# Designing a minibinder for a Pandoraea surface adhesin

The target is a surface-adhesin E family protein from Pandoraea.

Target sequence: MRKMMGLLLAAITSSTYAAEWIKAYEDNGVTIMVDNLSIQQSADSVTMWQRFQYKGTPSNPKISGKKVSHTVSRAMYRCADRSSATLSRVVYDSYGNVLQSGNWSIPIFSPVVPDTLGEAVLDVLCQR

Starting binder: EIIKYKVSPDIEVEVSDGKLKVTVNGNPVTIDVSDGDTVNVNVTMTKEELEEVYDIIKEVLKKDFGFDDDQVDFVFDFIYGQ

Here is the predicted structure of the unmutated complex.
């Protein structure tokens, strides 16, 4: 019988951010997910990572003729005045290419427009 | 090549190939379109400061980067989170 000499192989594990994506909204064109583990509550705002996953319908948004596959953004929502700001945003095509990216050190708040994807997120966050 | 100038005591502009930096009282906005189809921004301005330099940014995009009005509108829609 063959004896196996053990090699000392250390498994190298990378520390990765653990996310808990919760479906906040879904229709025929889009799924909206919020990372539940990223939620930071302050006195007047909620900040978290969100993902808008488009389903490849003809109504998918386009940038320079390229279909948007999904967006990943860090957003801040103020429930009292129903406004939001983007802190970080990356827009991807279906090939994984970045179409747009942005970082904001100071939030630029705008009212959340009714019947938009932003209102869907706002209603989930603020009616809890 | 980097071209740097002041528009006023409080406003500095820095332009290079496909890259623009505008600073208001030391608070910058950077716009990188050097990849052609991709827009990358870093905004360290208030909304009021950004509105103060809107025409300056538009002029640089059009005259130095050769953007048309639709391309300028696209950049500003993204900066304002649209």
């Amino acid at each position: 019988m063959r004896k196996m000499m053990g090699l000392l192989l250390a498994a190298i594990t990378s520390s990765t951010y653990a996310a808990e994506w919760i479906k906040a909204y879904e229709d025929n064109g889009v799924t909206i997910m919020v990372d539940n583990l990223s939620i930071q509550q302050s006195a007047d705002s909620v900040t978290m990572w969100q993902r808008f996953q488009y389903k490849g319908t003809p109504s998918n948004p386009k940038i320079s003729g390229k279909k948007v596959s999904h967006t990943v953004s860090r957003a801040m929502y103020r429930c009292a005045d129903r406004s939001s700001a983007t802190l970080s945003r990356v827009v991807y095509d279906s090939y994984g290419n970045v179409l747009q990216s942005g970082n904001w050190s100071i939030p630029i708040f705008s009212p959340v427009v009714p019947d938009t994807l932003g209102e869907a997120v706002l209603d989930v966050l603020c009616q809890r | 090549e980097i071209i740097k100038y002041k528009v006023s005591p409080d406003i500095e502009v820095e332009v290079s190939d496909g890259k623009l930096k505008v600073t208001v009282n030391g608070n910058p906005v950077t716009i990188d379109v050097s990849d052609g189809d991709t827009v990358n921004v870093n905004v360290t301005m208030t909304k009021e400061e950004l509105e103060e330099v809107y025409d300056i940014i538009k002029e640089v995009l059009k005259k130095d980067f050769g953007f048309d009005d639709d391309q300028v509108d696209f950049v500003f829609d993204f900066i304002y989170g649209q």

All structures and outcomes here are computed predictions, with nothing measured at the bench.

## The pairing strand and the loop beyond it

The starting binder is our first reference. Its V43, on strand 5, makes backbone hydrogen bonds with target N103 and S105 and rests against target W104. After V43H, does the binder hold the target more or less avidly?

Prediction: Much less avidly, it seems. The variant finds no reliable bound position. Histidine is larger and more polar than valine, and probably fits poorly beside the tryptophan ring.

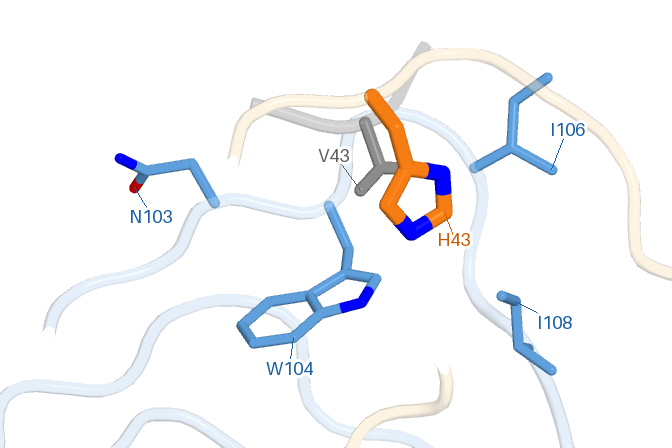
V43H near target N103, W104, I106 and I108, with the old side chain in gray, the new one in orange and target residues in blue. Here and below, any dashes link polar atoms that lie close in one sampled model; the discussion ignores those that don't recur across predictions.

Binder T38 hydrogen-bonds to the backbone of target V98, while binder V41 pairs with target S101 and N103 and touches W104. Is binding tighter or looser after T38M and V41I together?

Prediction: Looser. M38 trades the hydrogen bond for packing against target V98, and I41 keeps the backbone pairing but loses the W104 contact. Either change could be responsible.

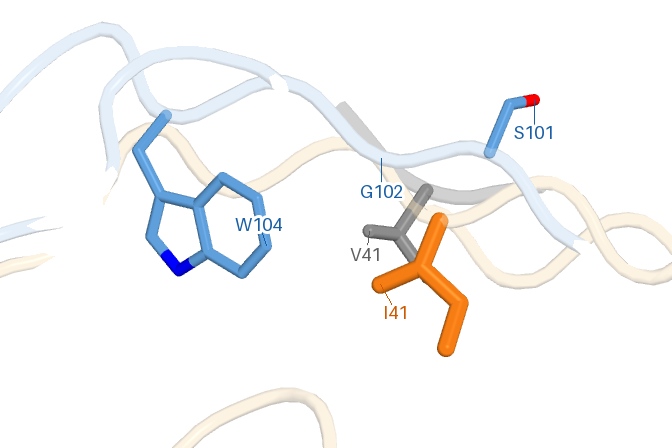
V41I beside target S101, G102 and W104.

In the loop after the strand, binder M45 only grazes target I106. Which bin does M45G belong in: stronger binder, weaker binder or no change?

Prediction: A much weaker binder. G45 still grazes I106, so the contacts don't explain the drop. Glycine allows the backbone unusual freedom and may loosen the loop.

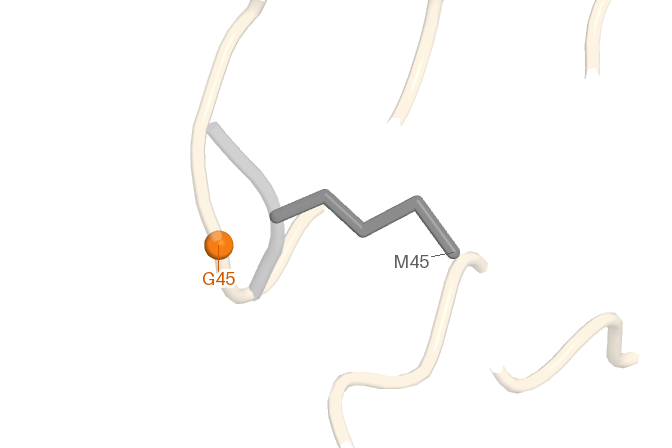
M45G, with the old binder laid onto the new pose and no target residue near enough to draw.

The next variant combines V43E, at the binder valine against target W104, with L50R, at a helix 1 leucine that brushes target I108. Is this a gain or a loss for binding?

Prediction: Seemingly a large loss. No convincing complex emerges. Burying a charge beside W104 is a plausible cost, although the effects of the two substitutions cannot be separated.

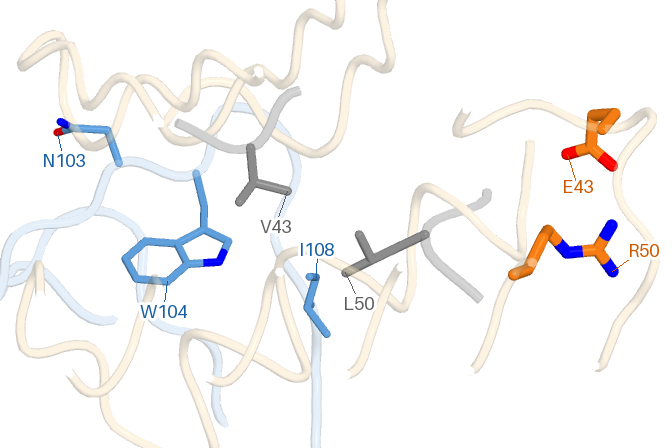
V43E and L50R laid onto the reference pose, with target N103, W104 and I108.

## The helices and their surroundings

On binder helix 2, F78 lies across target R89, Q100, S101, G102 and W104. Is binding lost with F78L?

Prediction: No, it is gained, and by a wide margin. L78 touches only target Q100 and W104, but the backbone of binder G81 now hydrogen-bonds to target T86 and R89. Binder T38 gives up its bond to target V98. The smaller side chain may let the binder's tail settle against the target while keeping a nonpolar contact with W104. This variant becomes the reference.

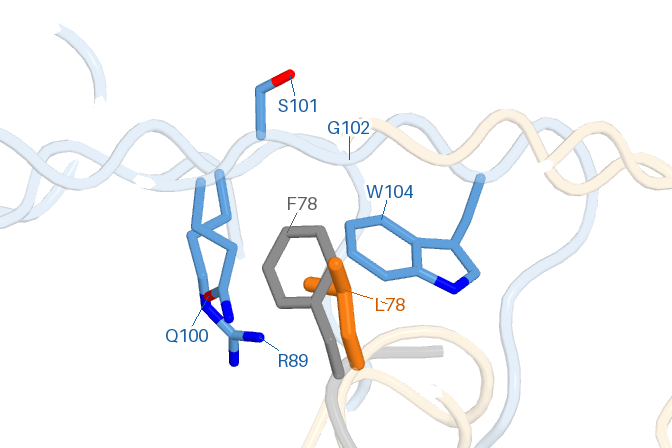
F78L among target R89, Q100, S101, G102 and W104.

Binder E52, on helix 1, has no lasting contact with the target. Is the E52Q variant worth pursuing for binding?

Prediction: Not for binding, which is about unchanged. Q52 makes no lasting contact either, so the charge here probably matters little to the interface. The reference keeps E52.

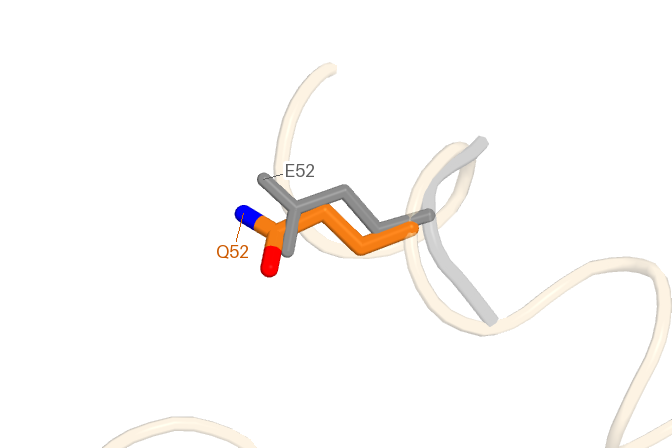
E52Q, with no target residue close enough to show.

Just before helix 1, binder M45 now lightly touches target I106 and I108. Does M45A make the binder more or less avid?

Prediction: Apparently neither. A45 keeps only a faint contact with I106, and the reference stays as it is. The long methionine side chain seems dispensable, which supports the idea that glycine's trouble lies in backbone flexibility.

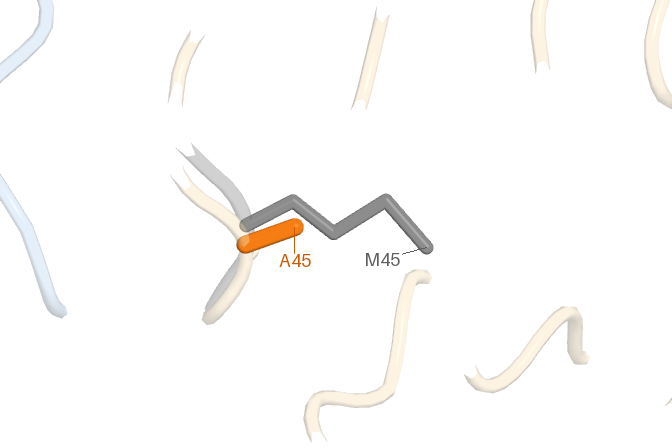
M45A, with no target residue in drawing range.

Binder K47, on helix 1, leans against target I108. Tighter or looser binding after K47W?

Prediction: Far looser. W47 leans on the same residue, so the contacts offer no clear cause. Lysine's flexible carbon chain may suit a space that a rigid double ring does not.

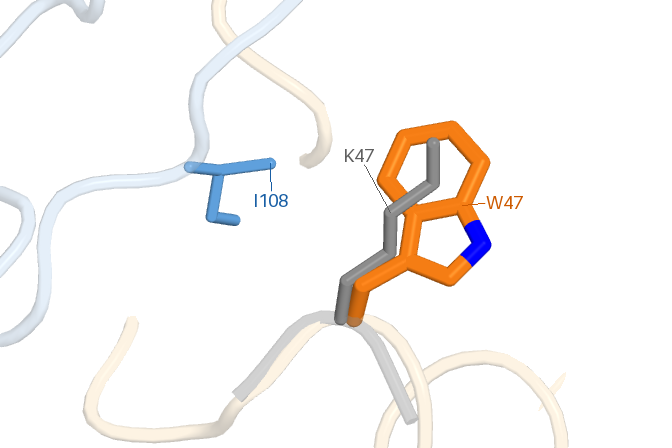
K47W next to target I108.

## The tail, the strand and the I108 patch

Binder V39 pairs through its backbone with target S101, and the backbone of G81, in the binder's tail, bonds to target T86 and R89. Does V39T with G81L give a stronger binder, a weaker binder or no change?

Prediction: A much weaker binder. The variant cannot be placed on the target with confidence. The strand and the tail both change, so this result alone cannot assign the blame.

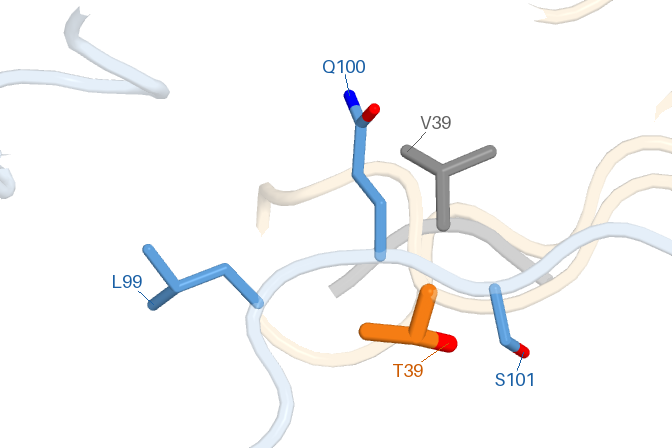
V39T alongside target L99, Q100 and S101.

Binder N42 just reaches target N103, and binder G81 holds target T86 and R89. Would you call N42M with G81R a gain or a loss?

Prediction: Seemingly a heavy loss. M42 keeps the slight contact, but R81 loses glycine's hydrogen bonds and presses its positive charge close to target R89. Binder Q82 also loses its backbone bond to R89. Repulsion and a disturbed tail are likely causes, though N42M may contribute.

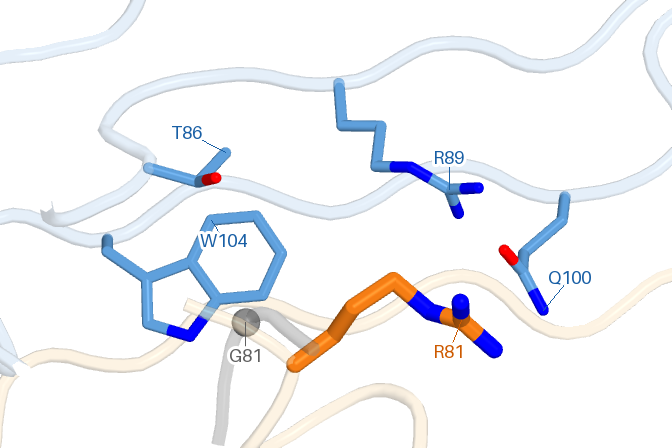
G81R with target T86, R89, Q100 and W104.

Back on helix 1, binder L50 makes only glancing contact with target I108. Is binding lost with L50W?

Prediction: Yes, it declines sharply. W50 does pack against I108, but the binder shifts. Binder T38 and K47 gain hydrogen bonds to the backbones of target V98 and F109, respectively, and binder V39 meets target Q100. Meanwhile, binder I79 loses its bond to target W104, and G81 lets go of target T86 and R89. The added bulk seems to pull the tail out of place, at a cost the new contacts do not repay.

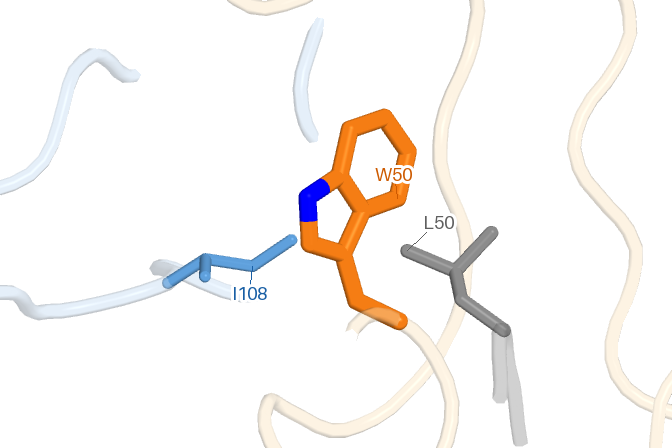
L50W beside target I108.

Binder Y80, at the end of helix 2, skims target W104 and I108, and the backbone of binder Q82 bonds to target R89. Is a variant with Y80D and Q82H worth pursuing?

Prediction: No, it binds far worse. D80 and H82 keep those same contacts, leaving the cause unclear. Tyrosine might support the binder's own fold, or aspartate might be uncomfortable near nonpolar residues, but neither substitution is tested alone.

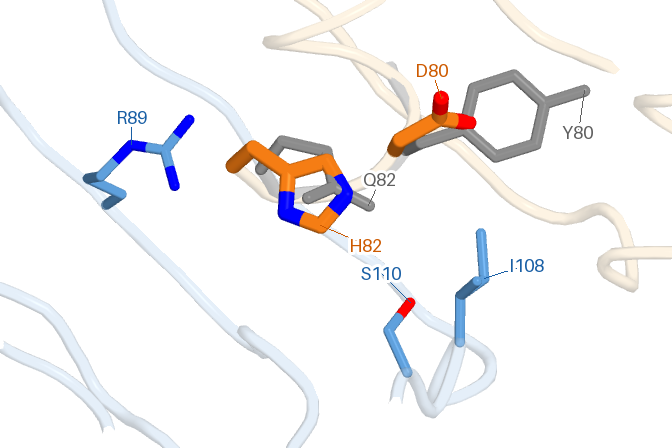
Y80D and Q82H with target R89, I108 and S110.

## Around target W104 and K66

Binder V41 pairs with target S101 and N103 and sets its side chain against W104. After V41T, does the binder hold on more or less avidly?

Prediction: Much less avidly, it seems. The backbone pairing survives, but neither T41 nor binder L78 now packs against target W104. Threonine has nearly the shape of valine, with a hydroxyl in place of a methyl, which suggests that polarity disrupts this small hydrophobic cluster.

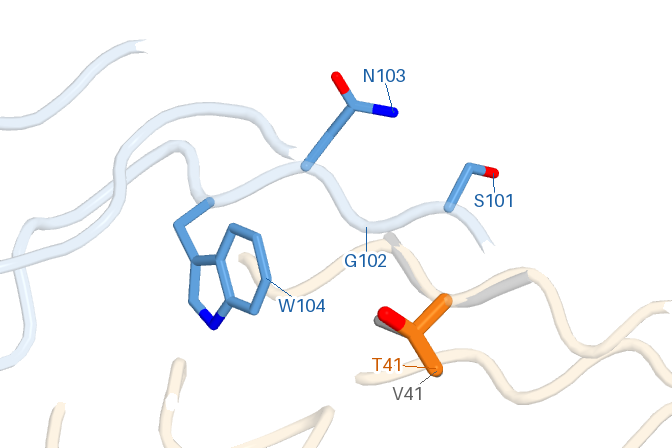
V41T facing target S101, G102, N103 and W104.

Binder G81, whose backbone bonds to target T86 and R89, now changes on its own. Tighter or looser after G81L?

Prediction: Much looser. L81 touches T86, but both hydrogen bonds disappear, as do the bond from binder Q82 to target R89 and the contact between binder L78 and target W104. Since every variant with leucine or arginine here fares badly, the tail probably relies on glycine's small size or the backbone angles it permits.

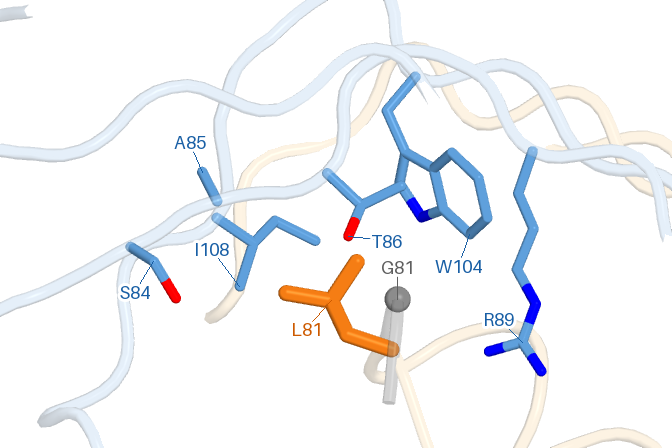
G81L among target S84, A85, T86, R89, W104 and I108.

In the loop leading into strand 5, binder D37 forms a salt bridge with target K66. Where does D37V fall: stronger, weaker or unchanged?

Prediction: Far weaker. No dependable binding arrangement is found. Valine cannot pair with lysine's charge, so the salt bridge may be what anchors this end of the strand.

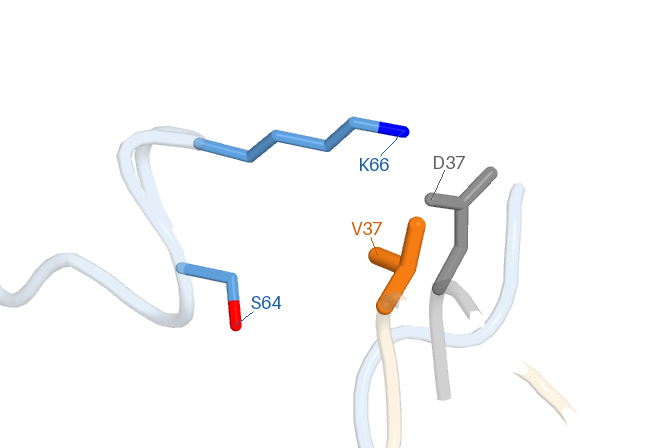
D37V near target S64 and K66.

We return to binder V41, paired with target S101 and N103 and nestled against W104. Is V41R a gain or a loss?

Prediction: Seemingly a major loss. The binder no longer has a well-defined place on the target. A long, charged side chain is probably hard to accommodate where even threonine is poorly tolerated.

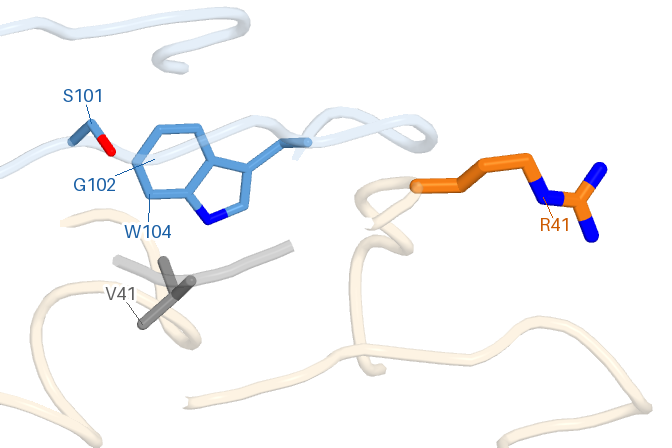
V41R laid onto the reference pose, with target S101, G102 and W104.

## The strand pairing and its flanks

Just past strand 5, binder T44 rests against target S105. Is binding lost with T44S?

Prediction: No, it is gained. S44 forms a hydrogen bond with S105. Serine keeps threonine's hydroxyl and sheds its methyl, which may free the hydroxyl to turn toward its partner. T44S joins F78L in the reference.

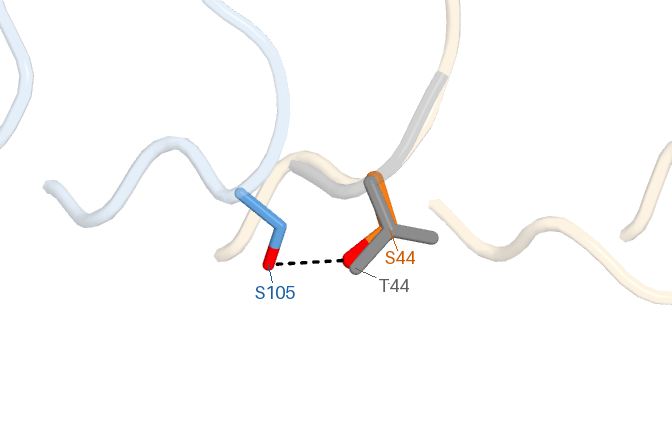
T44S next to target S105.

Binder M45 brushes target I106 and I108, while F74, on binder helix 2, sits against target I63. Is M45A combined with F74D worth pursuing?

Prediction: Yes, it binds better. A45 keeps the light contacts. D74 hydrogen-bonds to the backbone of target S64 and, through its own backbone, to target Q100. Binder L78 gains contact with target S101, while binder T38 leaves target L99 and binder N42 loses a hydrogen bond to target N103.

M45A alone makes little difference in an earlier reference, which points toward F74D, although that substitution is never tried by itself. A loop's exposed backbone may be better served by a hydrogen bond acceptor than by an aromatic ring. Both substitutions pass into the reference.

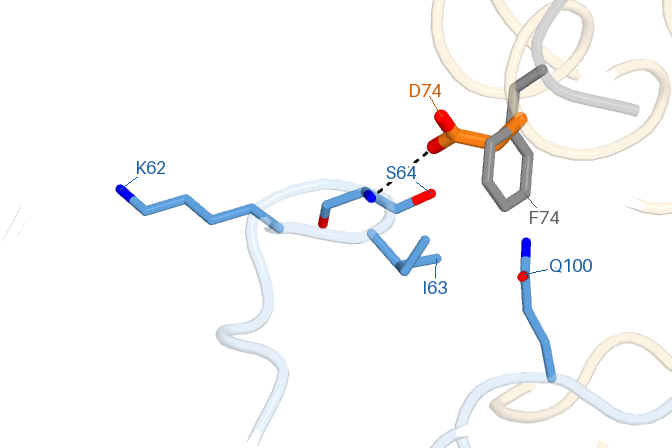
F74D with target K62, I63, S64 and Q100.

Binder V43 still pairs with target N103 and S105 and touches W104. Does V43W make binding more or less avid?

Prediction: Much less avid, it seems. W43 keeps those contacts and reaches target I108 as well, but binder S44 loses its hydrogen bond to target S105. The large ring probably crowds the end of the strand, so the extra contact comes at a price. The reference keeps valine.

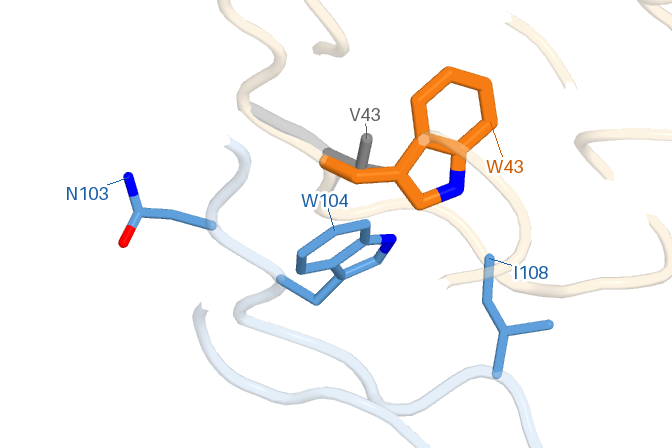
V43W beside target N103, W104 and I108.

## The whole interface

The best design overall carries T44S, M45A, F74D and F78L. It is predicted to bind far better than the starting binder, and its interface is modelled with confidence.

Final binder: EIIKYKVSPDIEVEVSDGKLKVTVNGNPVTIDVSDGDTVNVNVSATKEELEEVYDIIKEVLKKDFGFDDDQVDDVFDLIYGQ

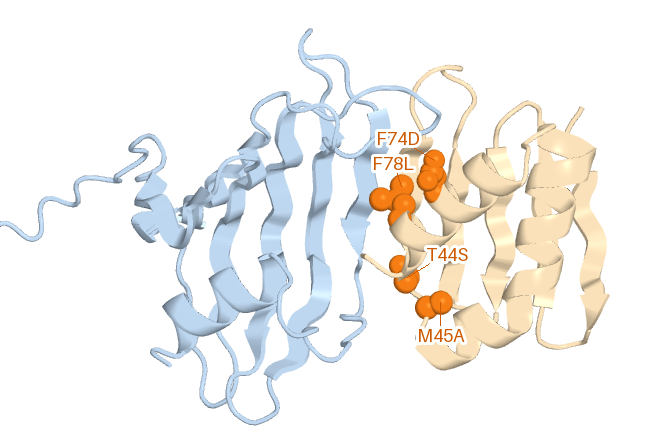
The final complex, with the target in pale blue, the binder in pale orange and the side chains changed by T44S, M45A, F74D and F78L as orange spheres.

## What this target wants from a binder

The predictions favor a binder strand that pairs with the target's backbone, here through binder V39, V41 and V43 along target L99, S101, N103 and S105. Near target W104, they favor compact nonpolar side chains: valine at binder positions 41 and 43, and leucine over phenylalanine at 78. V43 and L78 supply the packing against W104 in the final model.

Around that center, the favored contacts are mostly polar. Binder D37 offers a negative charge to target K66, S44 offers a small hydroxyl to target S105, and D74 meets the backbone of target S64. The backbone of binder I79, G81 and Q82 bonds to the patch formed by target W104, T86 and R89, an arrangement that appears to need glycine at 81. Binder position 45 accepts methionine or alanine, and position 52 accepts glutamate or glutamine.

The predictions argue against polar or charged residues at binder positions 41 and 43, glycine at 45, valine at 37 and large side chains at 81. They also disfavor tryptophan at 43, 47 and 50: each one packs against target I108, yet each is expected to weaken binding greatly.